# Nanobody variants against a Streptococcus histone acetyltransferase

Target, a Streptococcus histone acetyltransferase (possibly one domain): MTKIIASLQPSQYYLSEDKLRAVRDWLTKDEAVMQPIIIRKMDGQDVILDGHSRAFCALELGWERIPVIYDDADDWPYYDVCVLACQERGISSVLDLKEAIVNLKTYQNDWIGFCQQLSQGKTESRSNTAETDLEKS

Starting nanobody, numbered sequentially along the chain: QVQLVETGGGLVQAGGSLRLSCATSGFTGKFYIMGWYRQAPGKERELVASITTSGRTRYADSVKGRFTISRDNAKNTISLEMNSLKPDDTAVYYCNIITVAKNPKQNWGQGTQVTVSS

Predicted starting complex, target first:
């Protein structure tokens, strides 16, 4: 199944420049195969839970559509708050992430730290970090 | 010293209404989300409703159509209007604020009890 990349709502408001660089390097190889990104339907929108760096890199490479799979296992309860955080920062499409690329320190402190505050440090979600994107490739 | 003060809890019969209010003092964040969470005995704390500075809202499915979160135009004060209350809505309701982006930090109020009798 594929979806139009520009129609997808992000659930994270930063991309790590280091992770983005690694994904770019991998995706330009002839043997690269795009693993599906993980999405969920929330309030009638397709929300990216995991795969923001891959979706952004695909968009940079001129892709219109990206392979997706619908989530069926992630029970982290704060994705709605994350979507609100994105939208309040003007991030309503993968296109809007172009102004959201930050160094790893800022990503860890200001995005991962946000997710950790929401979870109060007790439970880590696999989908609350772009680091998950690289590990799944 | 961020303080969140909840008011408006109490005892109400099923089908009734309550209005909770939350006022923030000492907060200096520029981008933030405020919201209501609730915790019933023996259950985990759950998100009820959230609102952004610009007024965007999201609701738990269990309260959609019955609860309305809103901001007071004067200050960083939010309200939760709770209509068509059910016994399952009985819980301690907590106000919450979390900063977005720079130095995220979450703060909680002390909670206010809502009891819905059948």
């Amino acid at each position: 199944m594929t979806k139009i990349i520009a129609s997808l709502q992000p659930s994270q408001y930063y991309l790590s420049e280091d992770k983005l660089r690694a994904v770019r390097d991998w995706l330009t190889k002839d043997e690269a195969v795009m693993q599906p990104i993980i999405i969920r339907k929330m309030d009638g929108q397709d929300v990216i839970l995991d795969g923001h760096s891959r979706a952004f890199c695909a968009l940079e490479l001129g892709w219109e559509r990206i392979p997706v799979i619908y989530d069926d296992a992630d029970d982290w309860p704060y994705y709605d708050v994350c979507v609100l955080a994105c939208q309040e920062r003007g991030i309503s499409s993968v296109l809007d992430l172009k102004e959201a690329i930050v160094n790893l320190k800022t990503y860890q402190n200001d995005w991962i730290g946000f997710c950790q505050q929401l979870s109060q440090g007790k439970t880590e979600s696999r989908s609350n970090t772009a680091e998950t994107d690289l590990e799944k490739s | 010293q961020v303080q969140l003060v909840e008011t408006g809890g109490g005892l109400v019969q099923a089908g009734g209404s309550l209005r909770l209010s939350c006022a923030t003092s000492g907060f200096t964040g520029k981008f933030y989300i405020m919201g209501w969470y609730r915790q019933a005995p023996g259950k985990e704390r759950e998100l009820v409703a959230s609102i952004t500075t610009s007024g965007r809202t999201r609701y738990a499915d269990s309260v959609k159509g019955r609860f309305t979160i809103s901001r007071d135009n004067a200050k960083n004060t939010i309200s939760l209007e709770m209509n068509s209350l059910k016994p399952d809505d009985t819980a301690v309701y907590y106000c919450n604020i979390i900063t977005v982006a720079k130095n995220p930090k979450q703060n909680w109020g002390q909670g206010t009890q809502v009891t819905v009798s059948s």

All structures and changes in binding described here are computed, not measured.

## 1. F31E/T53D/V100I

Is F31E/T53D/V100I expected to raise or lower affinity?

Result: It is expected to raise it, and this variant becomes the current lead. In CDR1, Phe31 only grazes the target's Arg89, whereas Glu31 packs against it and forms a salt bridge. In CDR3, the larger Ile100 keeps valine's contacts with target Tyr13, Ala85 and Arg89 and adds Glu88. In CDR2, Asp53 gives up threonine's backbone hydrogen bond to Glu88 and places a like charge beside it. The gains plausibly outweigh that repulsion, but no single mutation can be credited.

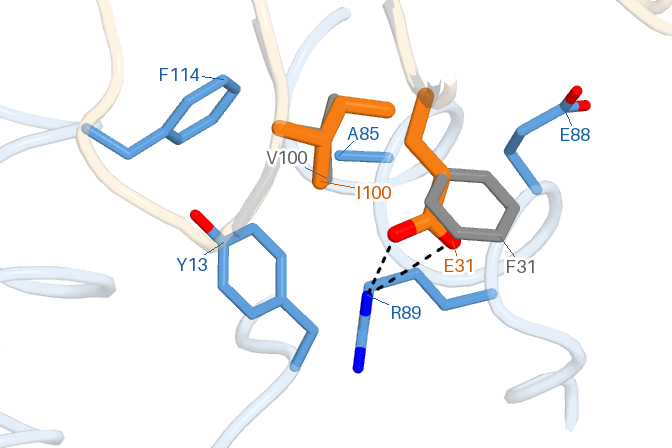
V100I and F31E near target Tyr13, Ala85, Glu88 and Arg89, with old side chains gray, new ones orange and target residues blue. These views use one predicted model apiece and draw its polar contacts as dashes; the description keeps to bonds found in a majority of the models.

## 2. S54V/R56H/Q106V

Following S54V/R56H/Q106V, how does binding compare with the current lead?

Result: It is predicted to be far worse. In the lead, CDR2's Ser54 hydrogen-bonds to target Glu88 and Arg56 packs on target Gln87, while CDR3's Gln106 packs against and hydrogen-bonds to target Gln117. The variant has no reliable modelled pose. Valine side chains cannot hydrogen-bond, which may contribute, but the three effects cannot be separated.

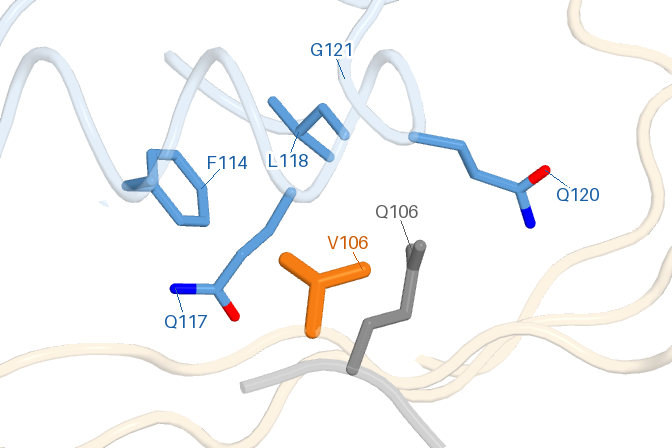
Q106V near target Phe114, Gln117, Leu118 and Gln120.

## 3. K102D

If K102D were the only difference from the current lead, would binding stay the same?

Result: No, it is predicted to fall sharply. Lys102 in CDR3 only brushes target Asp110, yet the variant cannot be placed with confidence. So slight a contact explains little, though reversing the charge near an acidic residue may introduce repulsion.

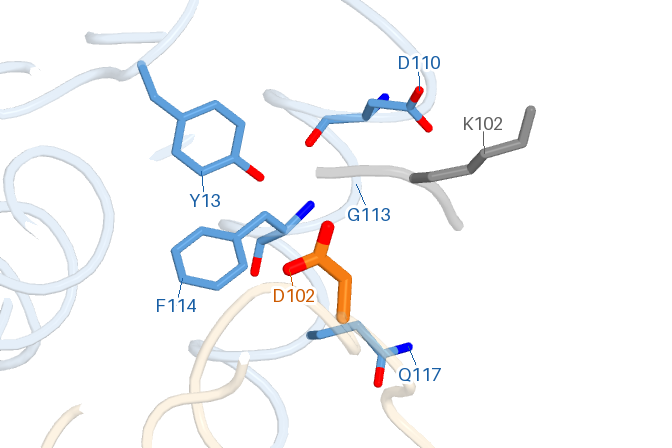
K102D laid onto the earlier pose, near target Tyr13, Asp110 and Phe114.

## 4. T57N

Does T57N compromise binding?

Result: No, predicted binding is about the same, and the current lead stays. Threonine and asparagine at this CDR2 position both make only glancing contact with target Leu84, so the swap probably changes little at the interface.

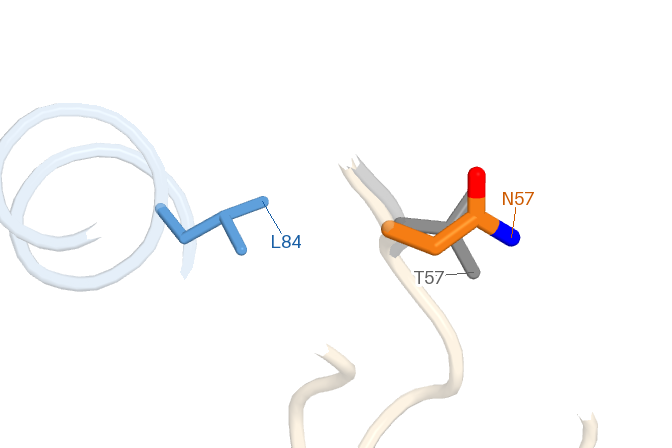
T57N beside target Leu84.

## 5. R56H

Is R56H expected to enhance or reduce affinity?

Result: It is expected to reduce it greatly. Arg56 rests against target Gln87, but His56 makes no lasting contact and the pose shifts. The binder's Ser54 loses its backbone hydrogen bond to target Glu88, and its Ala101 stops packing on target Tyr13 and Arg89. Arginine's reach and charge may help seat the whole binder. This mutation could alone account for the loss in variant 2.

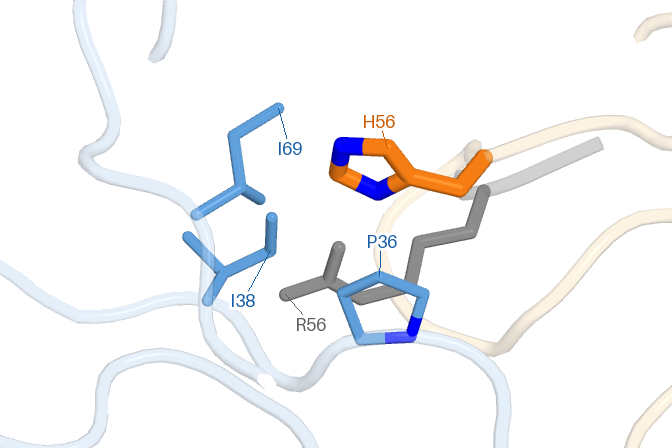
R56H, with the old binder laid onto the new pose, near target Pro36, Ile38 and Ile69.

## 6. E31D/I33K/R56K

How does E31D/I33K/R56K bind relative to the current lead?

Result: Much more weakly, by prediction, and no dependable pose emerges. Asp31 shortens the side chain that pairs with target Arg89, and Lys56 replaces the arginine lying against target Gln87. Lys33 puts a charge where CDR1's Ile33 packs on the target's nonpolar Val81, Leu84 and Ala85. Burying that charge is a plausible cause, though it is not tested alone.

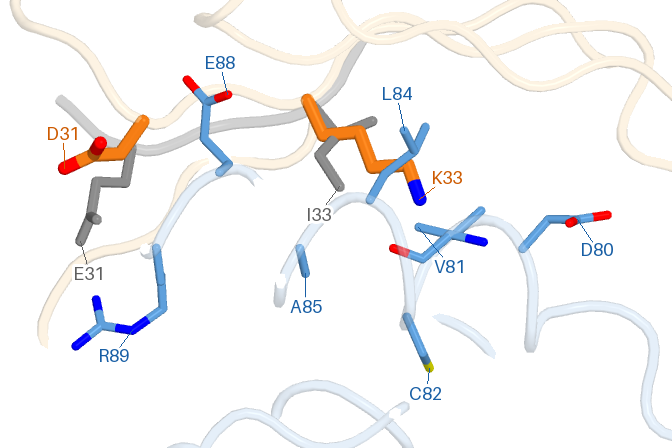
I33K and E31D laid onto the earlier pose, near target Val81, Leu84, Ala85 and Arg89.

## 7. I33F

With I33F as the only change, would binding hold steady?

Result: No, a large drop is predicted, and the pose is uncertain. Phenylalanine is hydrophobic like isoleucine, but its rigid ring may be too bulky for the space against target Val81, Leu84 and Ala85. Shape appears to matter here as well as polarity.

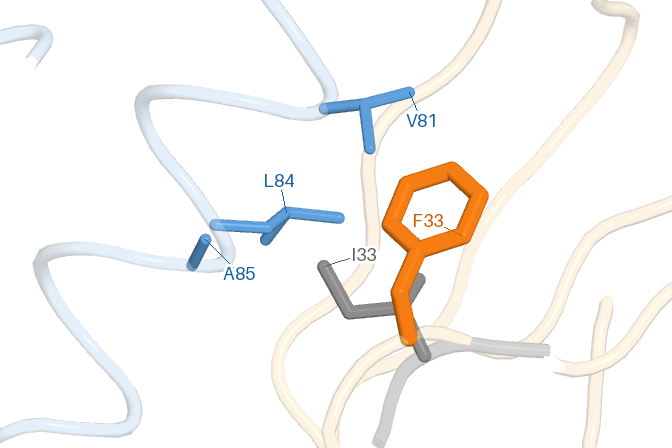
I33F laid onto the earlier pose, against target Val81, Leu84 and Ala85.

## 8. S54P

Is binding compromised by S54P?

Result: Yes, severely, according to the prediction. Ser54 hydrogen-bonds to target Glu88 through both backbone and side chain. Proline has neither an amide hydrogen nor a hydroxyl, and hardly meets Glu88. The binder's Thr52 also loses its hydrogen bond to Glu88, and its Ala101 stops packing on target Tyr13. Asp53 no longer sits close to Glu88's like charge, but that relief apparently cannot offset the lost bonds.

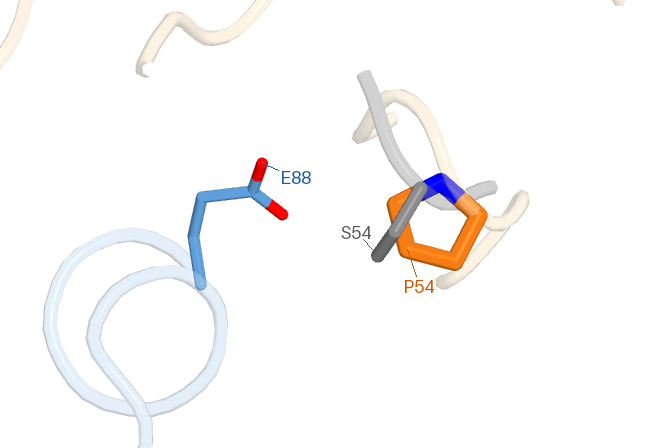
S54P beside target Glu88.

## 9. I100G

Should I100G be expected to increase or decrease affinity?

Result: A steep decrease is expected, with no trustworthy pose. Ile100 packs among target Tyr13, Ala85, Glu88 and Arg89. Glycine removes that side chain entirely, probably leaving a cavity and making CDR3 more flexible.

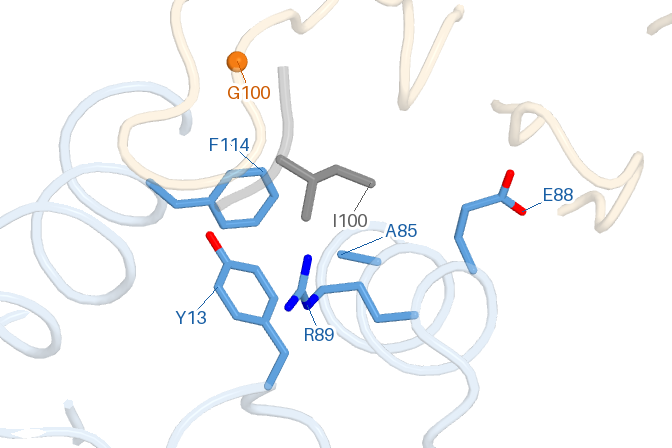
I100G laid onto the earlier pose, among target Tyr13, Ala85, Glu88 and Arg89.

## 10. P104Q

After P104Q, how does the binder compare with the current lead?

Result: It is predicted to bind far worse, and its placement is unresolved. Pro104 in CDR3 lies against target Asp110, Gly113 and Phe114. Its compact ring likely fits the surface left open by the glycine while stiffening the loop, and a long, flexible glutamine would do neither.

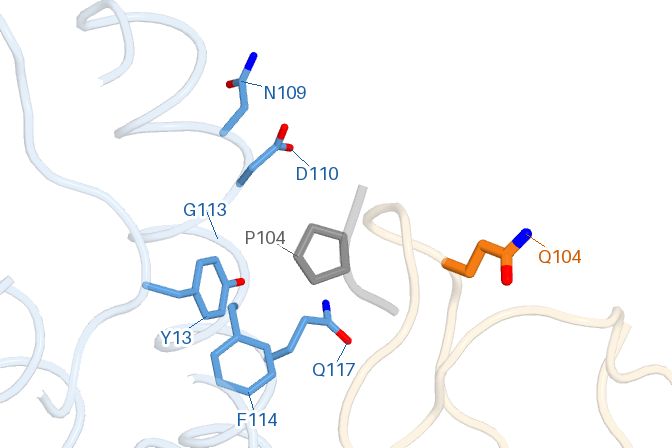
P104Q laid onto the earlier pose, near target Asp110, Gly113 and Phe114.

## 11. I33T

Would I33T alone leave binding unchanged?

Result: No, predicted binding declines heavily, with no convincing pose. Threonine is branched like isoleucine but smaller, and it brings a hydroxyl to target Val81, Leu84 and Ala85. Together with the lysine and phenylalanine variants, this suggests the patch needs a nonpolar side chain of about isoleucine's size.

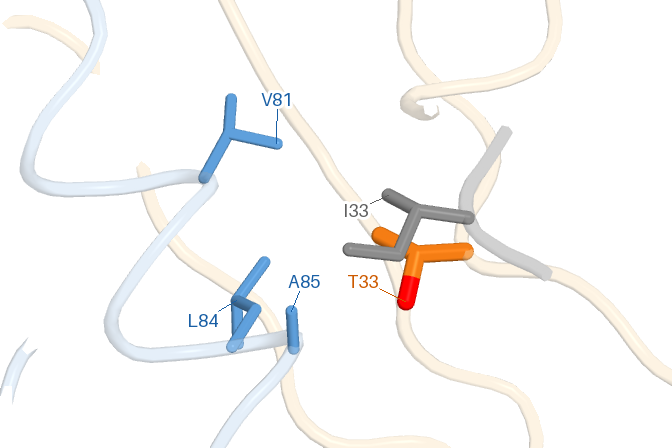
I33T laid onto the earlier pose, against target Val81, Leu84 and Ala85.

## 12. R58S/Y59H/N103L

Does R58S/Y59H/N103L impair binding?

Result: Yes, a major loss is predicted, and the complex cannot be modelled reliably. In the lead, CDR2's Arg58 forms salt bridges with target Asp43 and Asp80, hydrogen-bonds to Gln45 and packs on Val83 and Leu84. Its neighbor Tyr59 just skims Asp80, and CDR3's Asn103 has a backbone hydrogen bond to target Asp110. Serine may be too small to cover Arg58's patch, but any of the three mutations could be responsible.

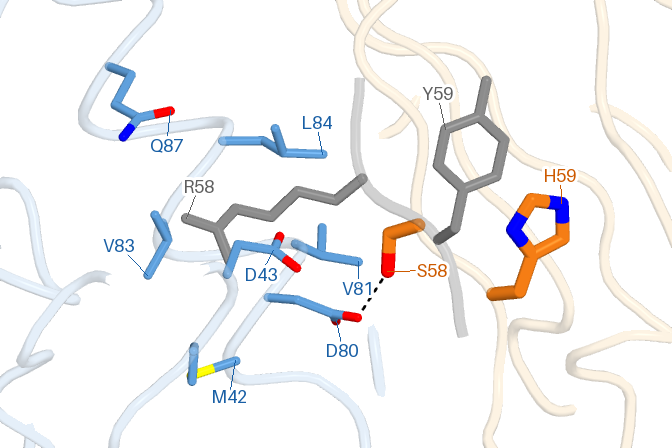
R58S and Y59H near target Asp43, Asp80, Val83 and Leu84.

## 13. S54R

Is S54R expected to strengthen or weaken affinity?

Result: It is expected to weaken it substantially, and no pose is well supported. Arginine could in principle pair with target Glu88, but it displaces the serine hydroxyl already bonded there. As with valine and proline, the likely lesson is that this spot needs a small hydrogen-bond donor.

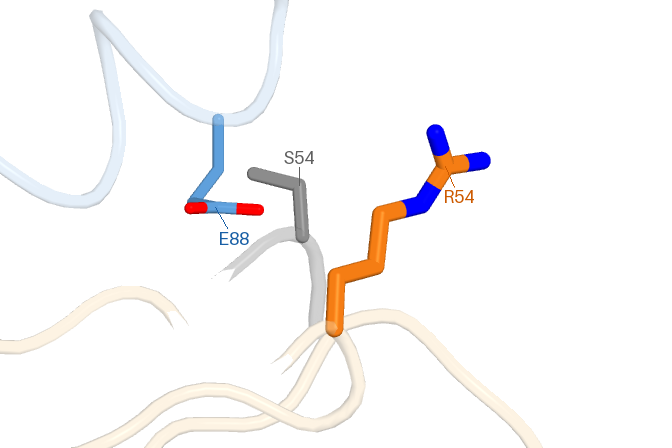
S54R beside target Glu88.

## 14. R58I

Following R58I, how does binding compare with the current lead?

Result: It is predicted to be better, and this variant becomes the current lead. Ile58 gives up arginine's salt bridges to target Asp43 and Asp80, its hydrogen bond to Gln45 and its contact with Val83. It still packs on Asp80 and Leu84 and now reaches Val81, which the binder's Ile33 stops touching. Nonpolar packing seems worth more here than salt bridges, which compete with water. Losing those bridges is therefore unlikely by itself to explain variant 12.

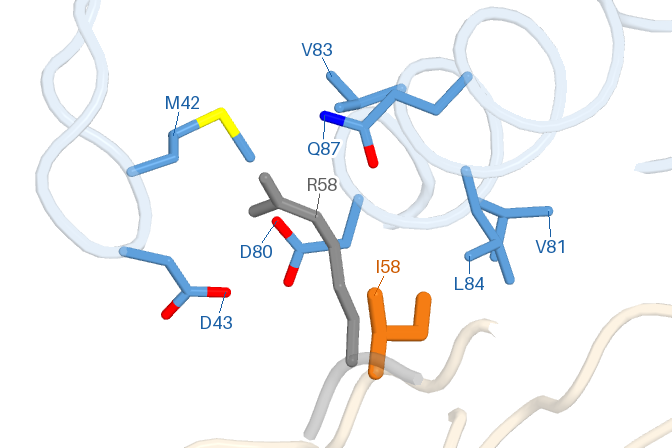
R58I near target Asp43, Asp80, Val81 and Leu84.

## 15. P104H

If P104H were the only difference from the current lead, would binding remain the same?

Result: No, it is predicted to decrease greatly. His104 keeps proline's packing on target Gly113 and Phe114, adds Gln117, and hydrogen-bonds to the Asp110 backbone. However, the binder's Asn103 loses its hydrogen bond to target Asn109, and its Gln106 loses a backbone hydrogen bond to Gln117. The new contacts may come at the cost of the loop shape that proline maintains.

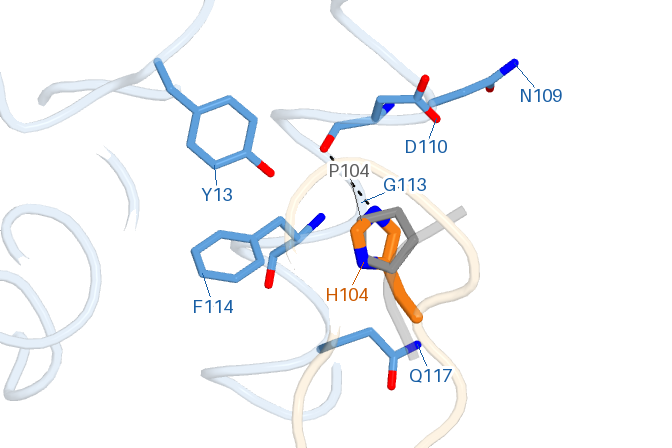
P104H near target Asp110, Gly113, Phe114 and Gln117.

## 16. N103Q

Does N103Q compromise binding?

Result: No, predicted binding is essentially intact, and the current lead stays. The longer Gln103 loses asparagine's hydrogen bond to target Asn109 but keeps the backbone bond to Asp110. The side-chain bond appears dispensable.

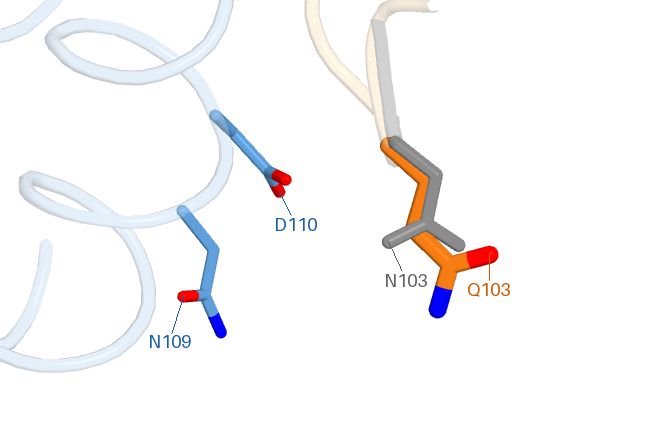
N103Q beside target Asn109 and Asp110.

## What this target wants from a binder

The best design is variant 14, which carries F31E/T53D/R58I/V100I and is predicted to bind far better than the starting nanobody.

Final sequence: QVQLVETGGGLVQAGGSLRLSCATSGFTGKEYIMGWYRQAPGKERELVASITDSGRTIYADSVKGRFTISRDNAKNTISLEMNSLKPDDTAVYYCNIITIAKNPKQNWGQGTQVTVSS

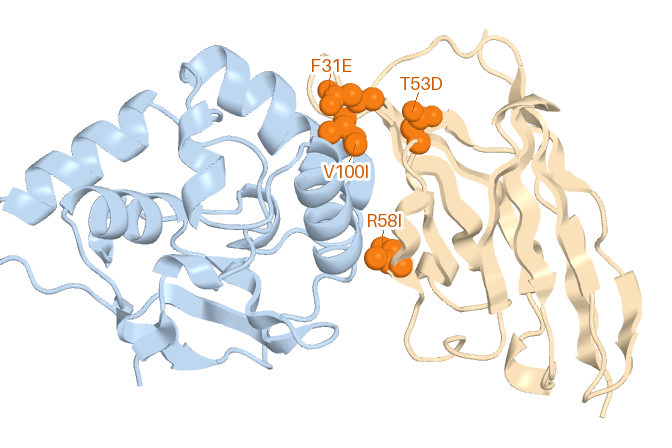
The final complex, with the target pale blue, the binder pale orange and side chains that differ from the start as orange spheres.

The predictions favor medium-sized aliphatic side chains along the target helix bearing Val81, Leu84 and Ala85, supplied by the binder's Ile33, Ile58 and Ile100. Farther along that helix they favor polar partners. Thr52 and Ser54 hydrogen-bond to target Glu88, while Arg56 contacts Gln87 and, in the final model, forms a salt bridge with Glu88. Glu31 pairs with target Arg89, although its benefit is never isolated, and Asp53 may simply be tolerated.

Against the helix bearing target Asp110, Phe114 and Gln117, the models favor keeping the binder's Lys102 and Pro104, with Ile98 adding packing and Gln106 adding hydrogen bonds. Binder positions 57 and 103 accept conservative polar swaps.

The predictions argue against aromatic or polar residues at binder position 33, loss of the small donor at 54, histidine at 56, glycine at 100, a negative charge at 102, and larger replacements for Pro104.